The target is a bacterial acyl carrier protein, a small helical protein of the kind that carries growing acyl chains between enzymes.

Target sequence: MTLQDVLKEAFNMKDSEYTDAQSLMQLEDWDSMNHMVFITQLEEVFGVELSGDEIISLETIGDVKKLLDRKGKTEKI

Starting antibody Fv: VH: EVQLVESGGSVVQPGRALRLSCAASGITSPRSAEYWVRQAPGKGLEWLGVIILIVDRTYYADSVKGRFTISRDNSKNTLYLQMNSLRIEDTAVYYCAKKWLTSSEDRELKEVWGQGTTVTVSS VL: QSVLTQPRSVSGSPGQSVTISCTGTSSDVGVFDYVSWYQQHPGKAPKFMIYDFSKRASGVPDRFSGSKSGNTASLIISGLQAEDEADYYCSSIGSNLTTVFGGGTQLTVL

Co-folded model of the target and the binder:
Amino acid sequence: MTLQDVLKEAFNMKDSEYTDAQSLMQLEDWDSMNHMVFITQLEEVFGVELSGDEIISLETIGDVKKLLDRKGKTEKI
Amino acid sequence: EVQLVESGGSVVQPGRALRLSCAASGITSPRSAEYWVRQAPGKGLEWLGVIILIVDRTYYADSVKGRFTISRDNSKNTLYLQMNSLRIEDTAVYYCAKKWLTSSEDRELKEVWGQGTTVTVSS
Amino acid sequence: QSVLTQPRSVSGSPGQSVTISCTGTSSDVGVFDYVSWYQQHPGKAPKFMIYDFSKRASGVPDRFSGSKSGNTASLIISGLQAEDEADYYCSSIGSNLTTVFGGGTQLTVL
Repeated sequence: MTLQDVLKEAFNMKDSEYTDAQSLMQLEDWDSMNHMVFITQLEEVFGVELSGDEIISLETIGDVKKLLDRKGKTEKI
Repeated sequence: EVQLVESGGSVVQPGRALRLSCAASGITSPRSAEYWVRQAPGKGLEWLGVIILIVDRTYYADSVKGRFTISRDNSKNTLYLQMNSLRIEDTAVYYCAKKWLTSSEDRELKEVWGQGTTVTVSS
Repeated sequence: QSVLTQPRSVSGSPGQSVTISCTGTSSDVGVFDYVSWYQQHPGKAPKFMIYDFSKRASGVPDRFSGSKSGNTASLIISGLQAEDEADYYCSSIGSNLTTVFGGGTQLTVL
């Protein structure tokens, strides 16, 4: 699964919303449950574990990409 | 403005339990972390644990894992620290803190601390 | 668990600059990251000063700055004032997704 696939599955995100500036919490279907699903799926798909500081830093899709890049996980972005 | 007020600190005997409260006022983001830190007399800061609100996850320092529990009452906007099997070395000032990232164009990490509540464990 | 090492004390005269170091040891990815700096005056709660190694918290004077080189973060205080006399702590992501504080540095302004 790619990052785009994880976002679509968790948030029912449209293809047009897959931009670096897109706020996760401003996606139409966003709620706390699908945010929890997103973080868990992100960890599983990319093989990472996120600390609290890392989780709260993820406002936009661009933030997620930067975090994954810092962790050396760019293959599926 | 966000403010935190700790309460529940007292003098207790070893082996007893105590619950601390941290009442928050003001509005922040669900992308926030609330955590407990203690400071023994004349010593440095010791991080105890955190709750990450948006994912409802808790993490604990090894020194308190199994004895201390962090929980939250969202309706009261209040963080708790349940301390069981208290020991003399748990004597400290206990602070709560809240950290969150603003959603504005000038994206900024905010963090506020309470003034602390004192726990004294003595026989 | 990660250890953050700070000098026990530093001193400087009014108007001078001082640097407080915070050095982490880690074999794990992400252990020395999200470094913050805190100021604590006697009897007071810590105050959030610097985050992400170098970003100033709101309301913090620009004479406080931070930097990173390798596994060392630095707090730089320029134009020292008497009110800067305090204890300073760094923090970082620790092992097992926790946070860890350094041991603290006592700054004396002479």

The site spans a largely hydrophobic patch from target Met25 to Ile39 and a stretch rich in acidic residues from Glu49 to Arg70. Numbering is sequential along each chain, and binder residues are labelled heavy or light. All structures and binding outcomes are computed from predicted complexes, not measured.

## Mutant 1

Heavy Ile54→Leu alters a residue lying against target Trp30 and His35, and heavy Leu109→Gln one that grazes Ile56. The predicted hold on the target is far weaker. No reliable pose emerges, so contacts cannot explain the loss.

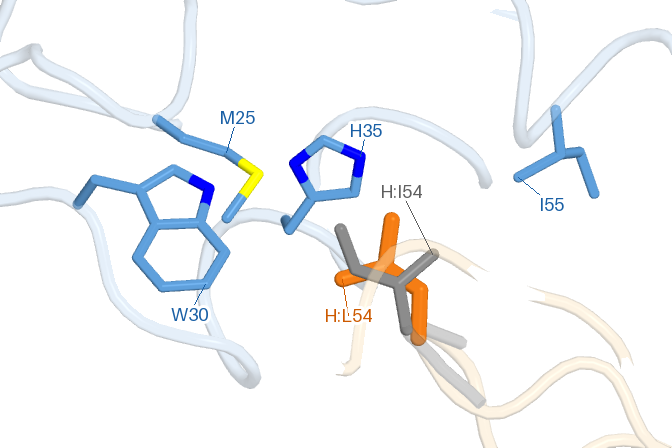
Heavy Ile54→Leu overlaid on the earlier pose near target Trp30 and His35, with the old side chain gray, the new orange and the target blue. The close-ups each come from a single predicted structure, whose polar contacts are dashed; the description keeps to bonds found in a majority of the models.

## Mutant 2

The changes are heavy Val55→Met, heavy Lys99→Met and light Asp33→Ala. Val55 contacts target Met36, Ile39 and Ile55, Lys99 pairs with Asp53 and touches Ile56, and light Asp33 sits near the like-charged Glu54. The set likely disfavors complex formation. The binder docks differently, with heavy Met55 on target Thr40 and Gln41 and heavy Met99 on Met33, perhaps because the lysine helped fix its orientation.

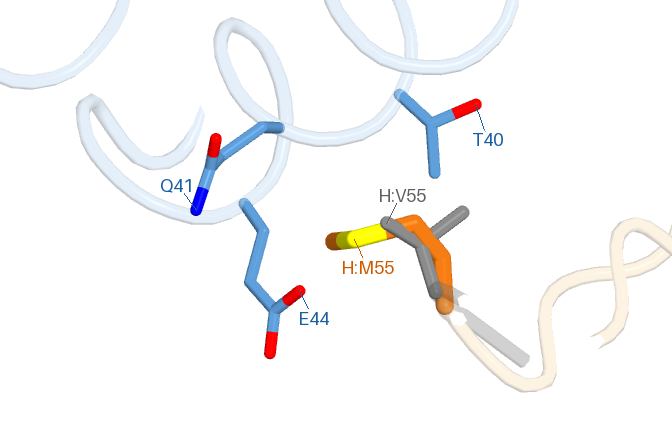
Heavy Val55→Met near target Thr40, Gln41 and Glu44, with the old binder overlaid on the new pose.

## Mutant 3

Heavy Pro30→Arg replaces a contact with target Met25, and heavy Arg57→Lys alters the partner of Glu43. In the prediction, binding appears severely compromised. Although position 57 keeps its charge, the complex has no dependable pose, and either change could be responsible.

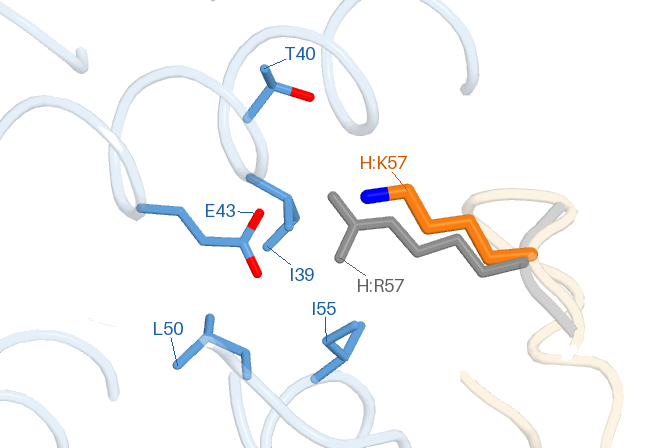
Heavy Arg57→Lys with target Ile39, Thr40 and Glu43.

## Mutant 4

Heavy Thr102→Ile accompanies light Tyr34→Val. The threonine skims target Glu59, while the tyrosine covers Asp53, Glu54 and Ser57 and hydrogen-bonds to Ser57 and Arg70. The computed effect on binding is negative. Heavy Ile102 remains peripheral and light Val34 only brushes target Asp53, suggesting that the ring's reach and its hydroxyl are missed.

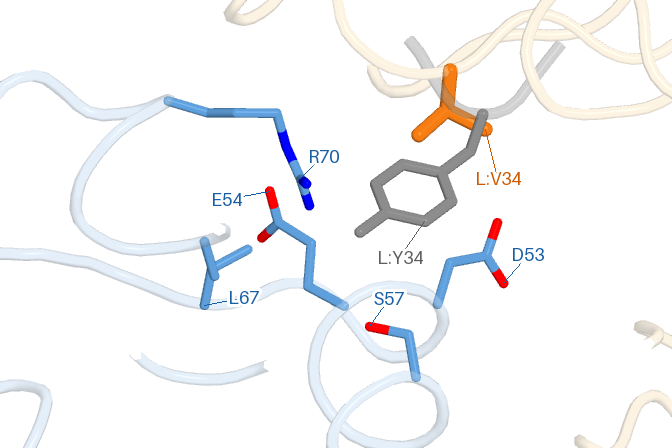
Light Tyr34→Val with target Asp53, Glu54, Ser57 and Arg70.

## Mutant 5

Heavy Leu101→Ser and Ser103→Phe alter residues on the fringe of target Ile56, Ser57 and Glu59, while light Asp33→Ser removes the charge near Glu54. Against the working design, predicted binding is about equivalent. The pose shifts, letting heavy Ser101 hydrogen-bond to target Asp31 and heavy Phe103 meet Phe11, Asn12 and Asp29. Losses, including the heavy Arg107 salt bridge to target Glu59, may cancel these gains. The changes are not kept.

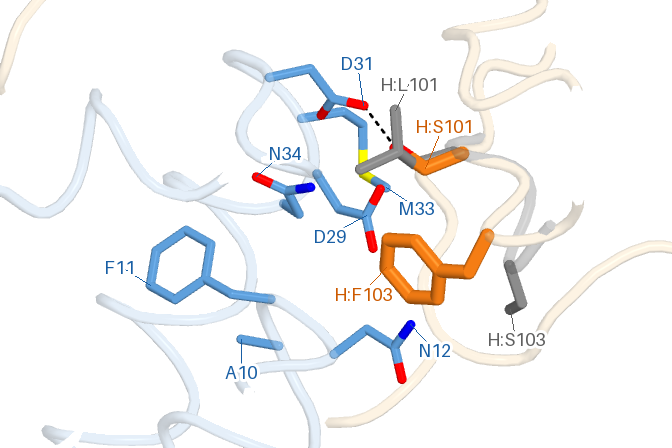
Heavy Ser103→Phe and Leu101→Ser near target Phe11, Asn12 and Asp31, with the old binder overlaid on the new pose.

## Mutant 6

Heavy Val55→Leu, at the target's Met36 patch, joins light Asp33→Gly and Tyr34→Leu, both near Glu54. Predicted affinity falls sharply. No credible pose is found, although the result fits a need for the tyrosine.

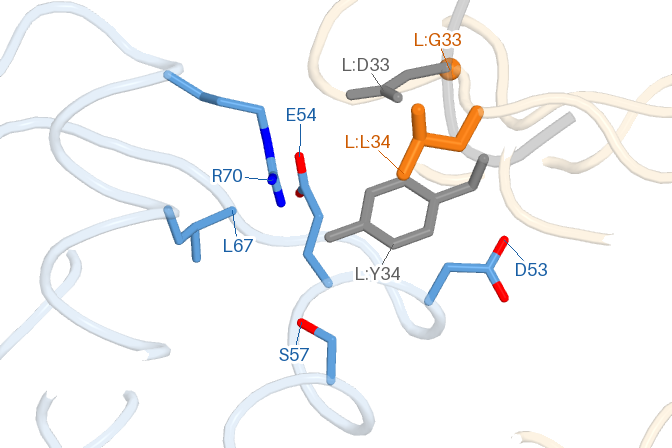
Light Tyr34→Leu and Asp33→Gly overlaid on the earlier pose near target Glu54, Ser57 and Arg70.

## Mutant 7

Heavy Arg57→Ala removes the salt bridge to target Glu43, and light Asp33→Asn neutralizes the charge near Glu54. The modelled hold is much weaker. Neither new residue makes substantial contact, and heavy Val55 moves from target Ile39 and Ile55 toward His35. The arginine may help seat this loop.

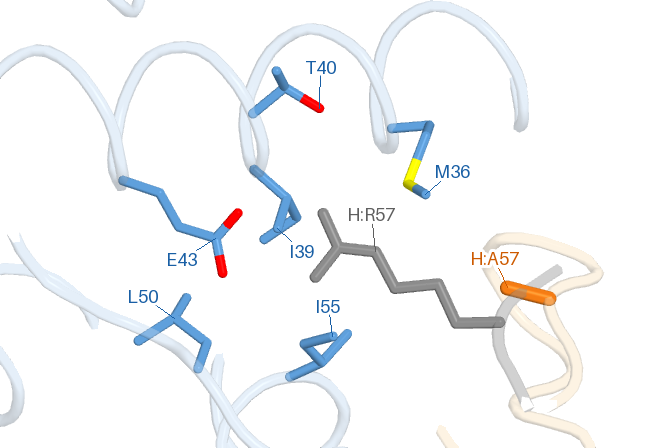
Heavy Arg57→Ala with target Met36, Ile39 and Glu43.

## Mutant 8

Heavy Pro30→Ser, Ile52→Val and Ser103→Asp alter residues touching target Met25, Gly52 and Ile55, and (faintly) Glu59, respectively. They likely leave complex formation about unaffected and are not retained. Heavy Val52 preserves the isoleucine's contacts, plausibly through its similar branched shape, although heavy Arg31 loses its hydrogen bond to the target Ile56 backbone.

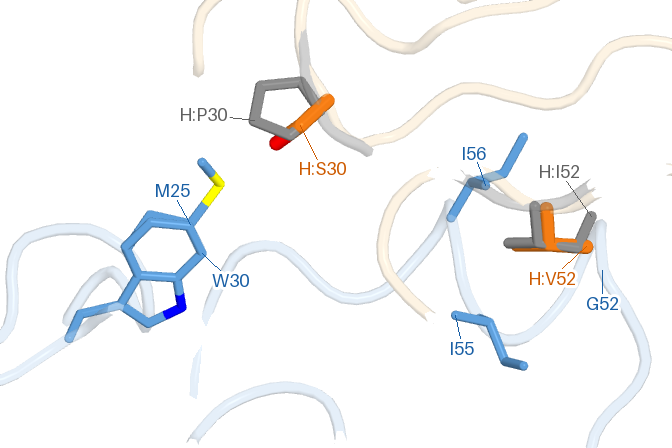
Heavy Ile52→Val and Pro30→Ser with target Met25, Gly52 and Ile55.

## Mutant 9

Heavy Ile52→Phe enlarges the residue facing target Gly52 and Ile55, while heavy Ser103→Thr lies at the rim by Glu59. Computed binding appears badly compromised. No pose is trustworthy, but since position 103 tolerates other replacements, crowding by the phenyl ring is the likelier cause.

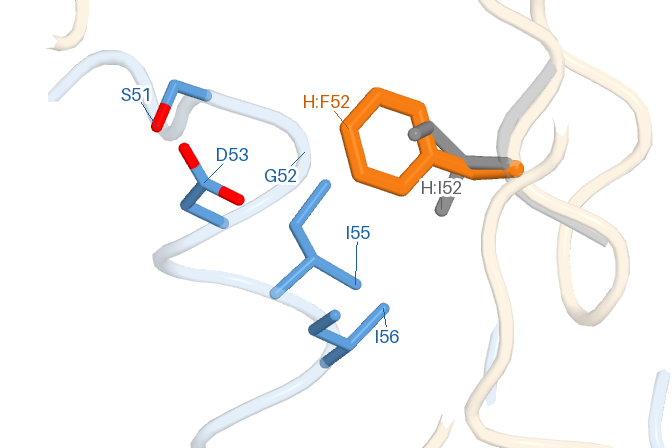
Heavy Ile52→Phe overlaid on the earlier pose near target Gly52, Ile55 and Ile56.

## Mutant 10

Heavy Tyr59→Leu, Lys99→Trp and Ser103→Asp replace, in order, a hydrogen bond to the target Leu50 backbone, the salt bridge to Asp53 and a glancing contact with Glu59. The predicted effect is strongly negative. The binder finds no reliable placement, possibly because a bulky neutral ring cannot stand in for lysine opposite an acid.

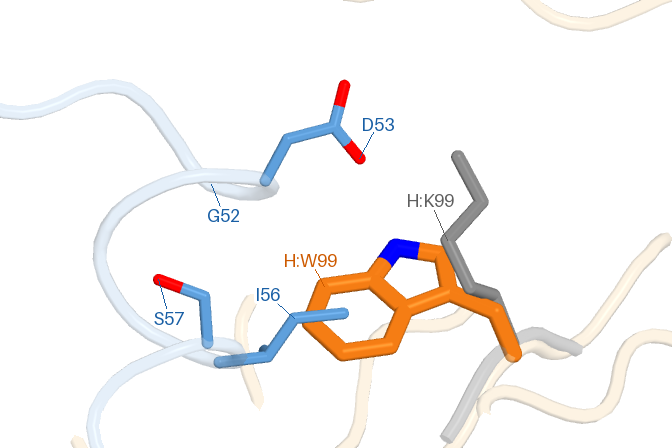
Heavy Lys99→Trp overlaid on the earlier pose near target Asp53 and Ile56.

## Mutant 11

Heavy Ser29→Phe and Ala33→Leu enlarge residues that just reach target Met25 and Ile56, respectively. Relative to the working design, modelled binding is far stronger. Heavy Leu33 rests on target Gly52 and Ile56, whereas heavy Phe29 has no lasting contact. The leucine probably fills space left by the glycine's lack of a side chain, though it is not tested alone. Both changes carry forward.

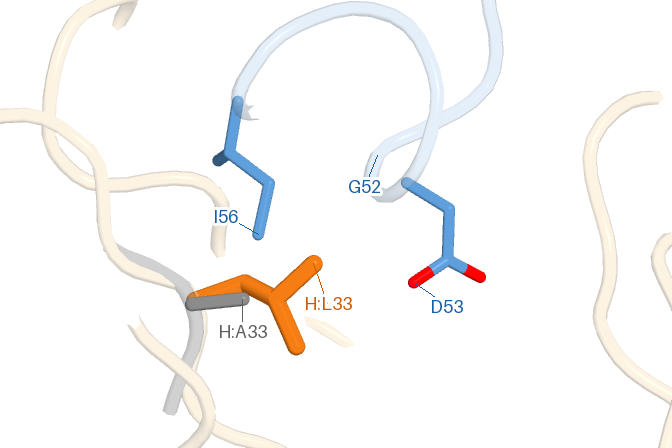
Heavy Ala33→Leu with target Gly52, Asp53 and Ile56.

## Mutant 12

Heavy Leu101→Ala shortens a residue now against target Ser57, and light Leu97→Ser one against Glu49, Leu50 and Ser51. Predicted affinity rises. Both new residues touch only lightly, but heavy Lys99, Arg107 and Leu109 gain packing on target Asp53, Asp63 and Ile56, respectively, while heavy Tyr59 loses its contacts. The heavy-chain CDR3 loop may be settling closer. This becomes the working design.

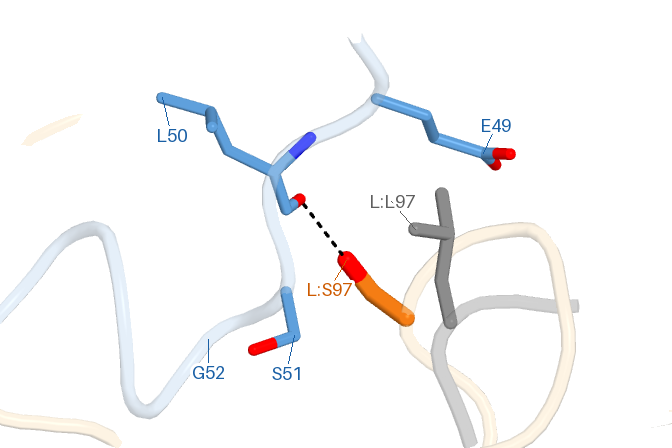
Light Leu97→Ser with target Glu49, Leu50 and Ser51.

## Mutant 13

Heavy Val55→Ile extends the residue on target Met36, Ile39 and Ile55. Light Ile93→Ser and the reversion Ser97→Leu alter marginal contacts around Ser51. The computed hold is stronger. Heavy Ile55 lies on target His35 and Met36, light Leu97 on Ser51 and Ile55, and heavy Ile54 now reaches Met25. Better hydrophobic packing is a plausible cause, and the whole set is kept.

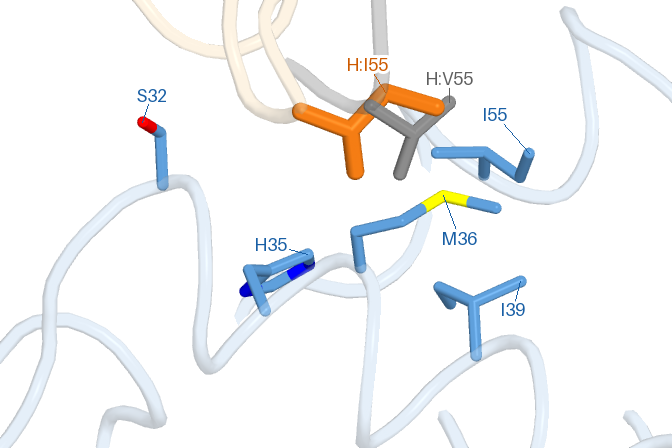
Heavy Val55→Ile with target His35, Met36, Ile39 and Ile55.

## Mutant 14

Heavy Ile55→Leu, facing target His35 and Met36, is combined with heavy Arg107→Leu, which removes salt bridges to Glu59 and Asp63. Complex formation is likely little affected. Heavy Leu55 adds target Ile55 to its contacts and heavy Leu107 meets Ser57, perhaps offsetting the lost charge pairs. The working design stands.

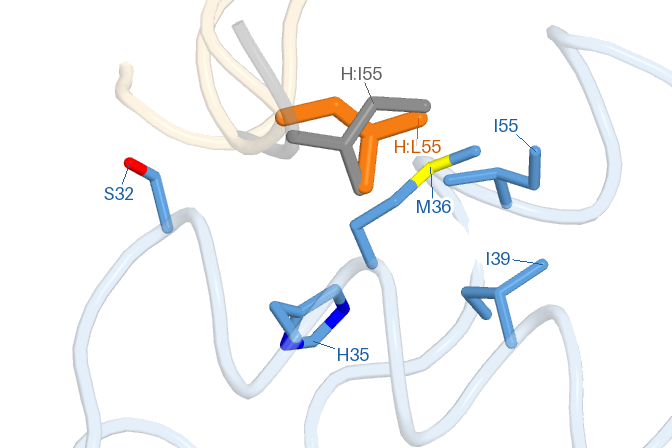
Heavy Ile55→Leu with target His35, Met36 and Ile55.

## Mutant 15

Heavy Arg31→Asn and Lys99→Met replace residues that flank target Ile56 and pair with Glu59 and Asp53, respectively. The arginine also hydrogen-bonds to the Ile56 backbone. Predicted binding appears greatly compromised. The binder relocates, bringing both new residues near target Met33, which suggests that these charges help anchor the pose.

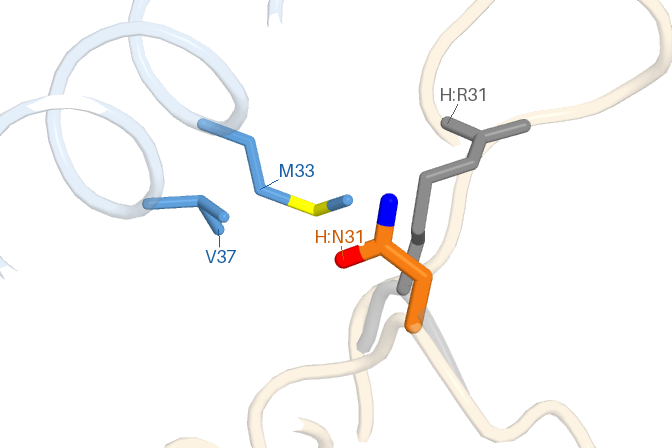
Heavy Arg31→Asn near target Met33 and Val37, with the old binder overlaid on the new pose.

## Mutant 16

Heavy Ile55→Glu puts an acid where the binder meets target His35 and Met36, and light Ser95→His enlarges a residue grazing Glu49. The expected effect on binding is negative. Light His95 hydrogen-bonds to target Glu49, but heavy Glu55 lies against Met36 and Ile39, where desolvating a carboxylate is probably costly.

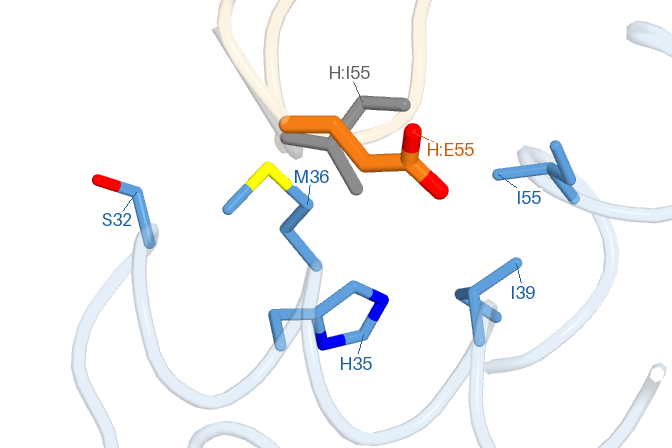
Heavy Ile55→Glu with target His35, Met36 and Ile39.

## Overall design

Mutant 13 is the best design, with predicted binding far stronger than at the start. It carries heavy Ser29→Phe, Ala33→Leu, Val55→Ile and Leu101→Ala, and light Ile93→Ser.

Final sequence: VH: EVQLVESGGSVVQPGRALRLSCAASGITFPRSLEYWVRQAPGKGLEWLGVIILIIDRTYYADSVKGRFTISRDNSKNTLYLQMNSLRIEDTAVYYCAKKWATSSEDRELKEVWGQGTTVTVSS VL: QSVLTQPRSVSGSPGQSVTISCTGTSSDVGVFDYVSWYQQHPGKAPKFMIYDFSKRASGVPDRFSGSKSGNTASLIISGLQAEDEADYYCSSSGSNLTTVFGGGTQLTVL

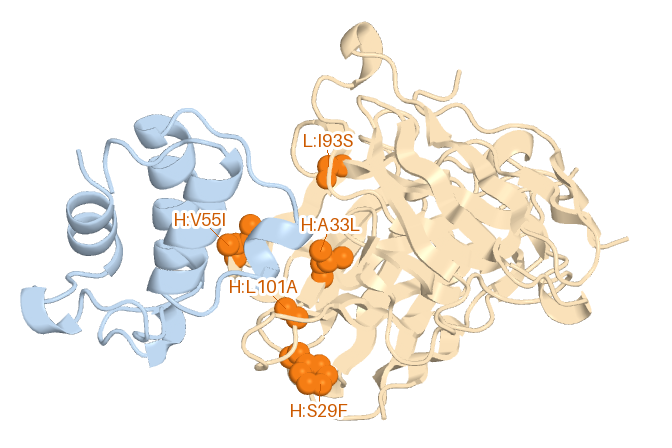
The final complex, with the target pale blue, the binder pale orange and side chains that differ from the start as orange spheres.

Because changes come in groups, individual preferences are inferred. The predictions favor medium-sized aliphatic side chains at heavy 33 and 52, over target Gly52, Ile55 and Ile56, and at heavy 54 and 55, against Met25, Trp30, His35 and Met36. Around this core they favor heavy Arg31 and Lys99 opposite target Glu59 and Asp53, light Tyr34 reaching Glu54 and Arg70, and a small residue at heavy 101. Heavy Arg57 also seems worth keeping, whereas the charge of heavy Arg107 appears more dispensable. The models argue against an aromatic ring at heavy 52, an acid at heavy 55, an aliphatic residue at light 34 and loss of the positive charge at heavy 99.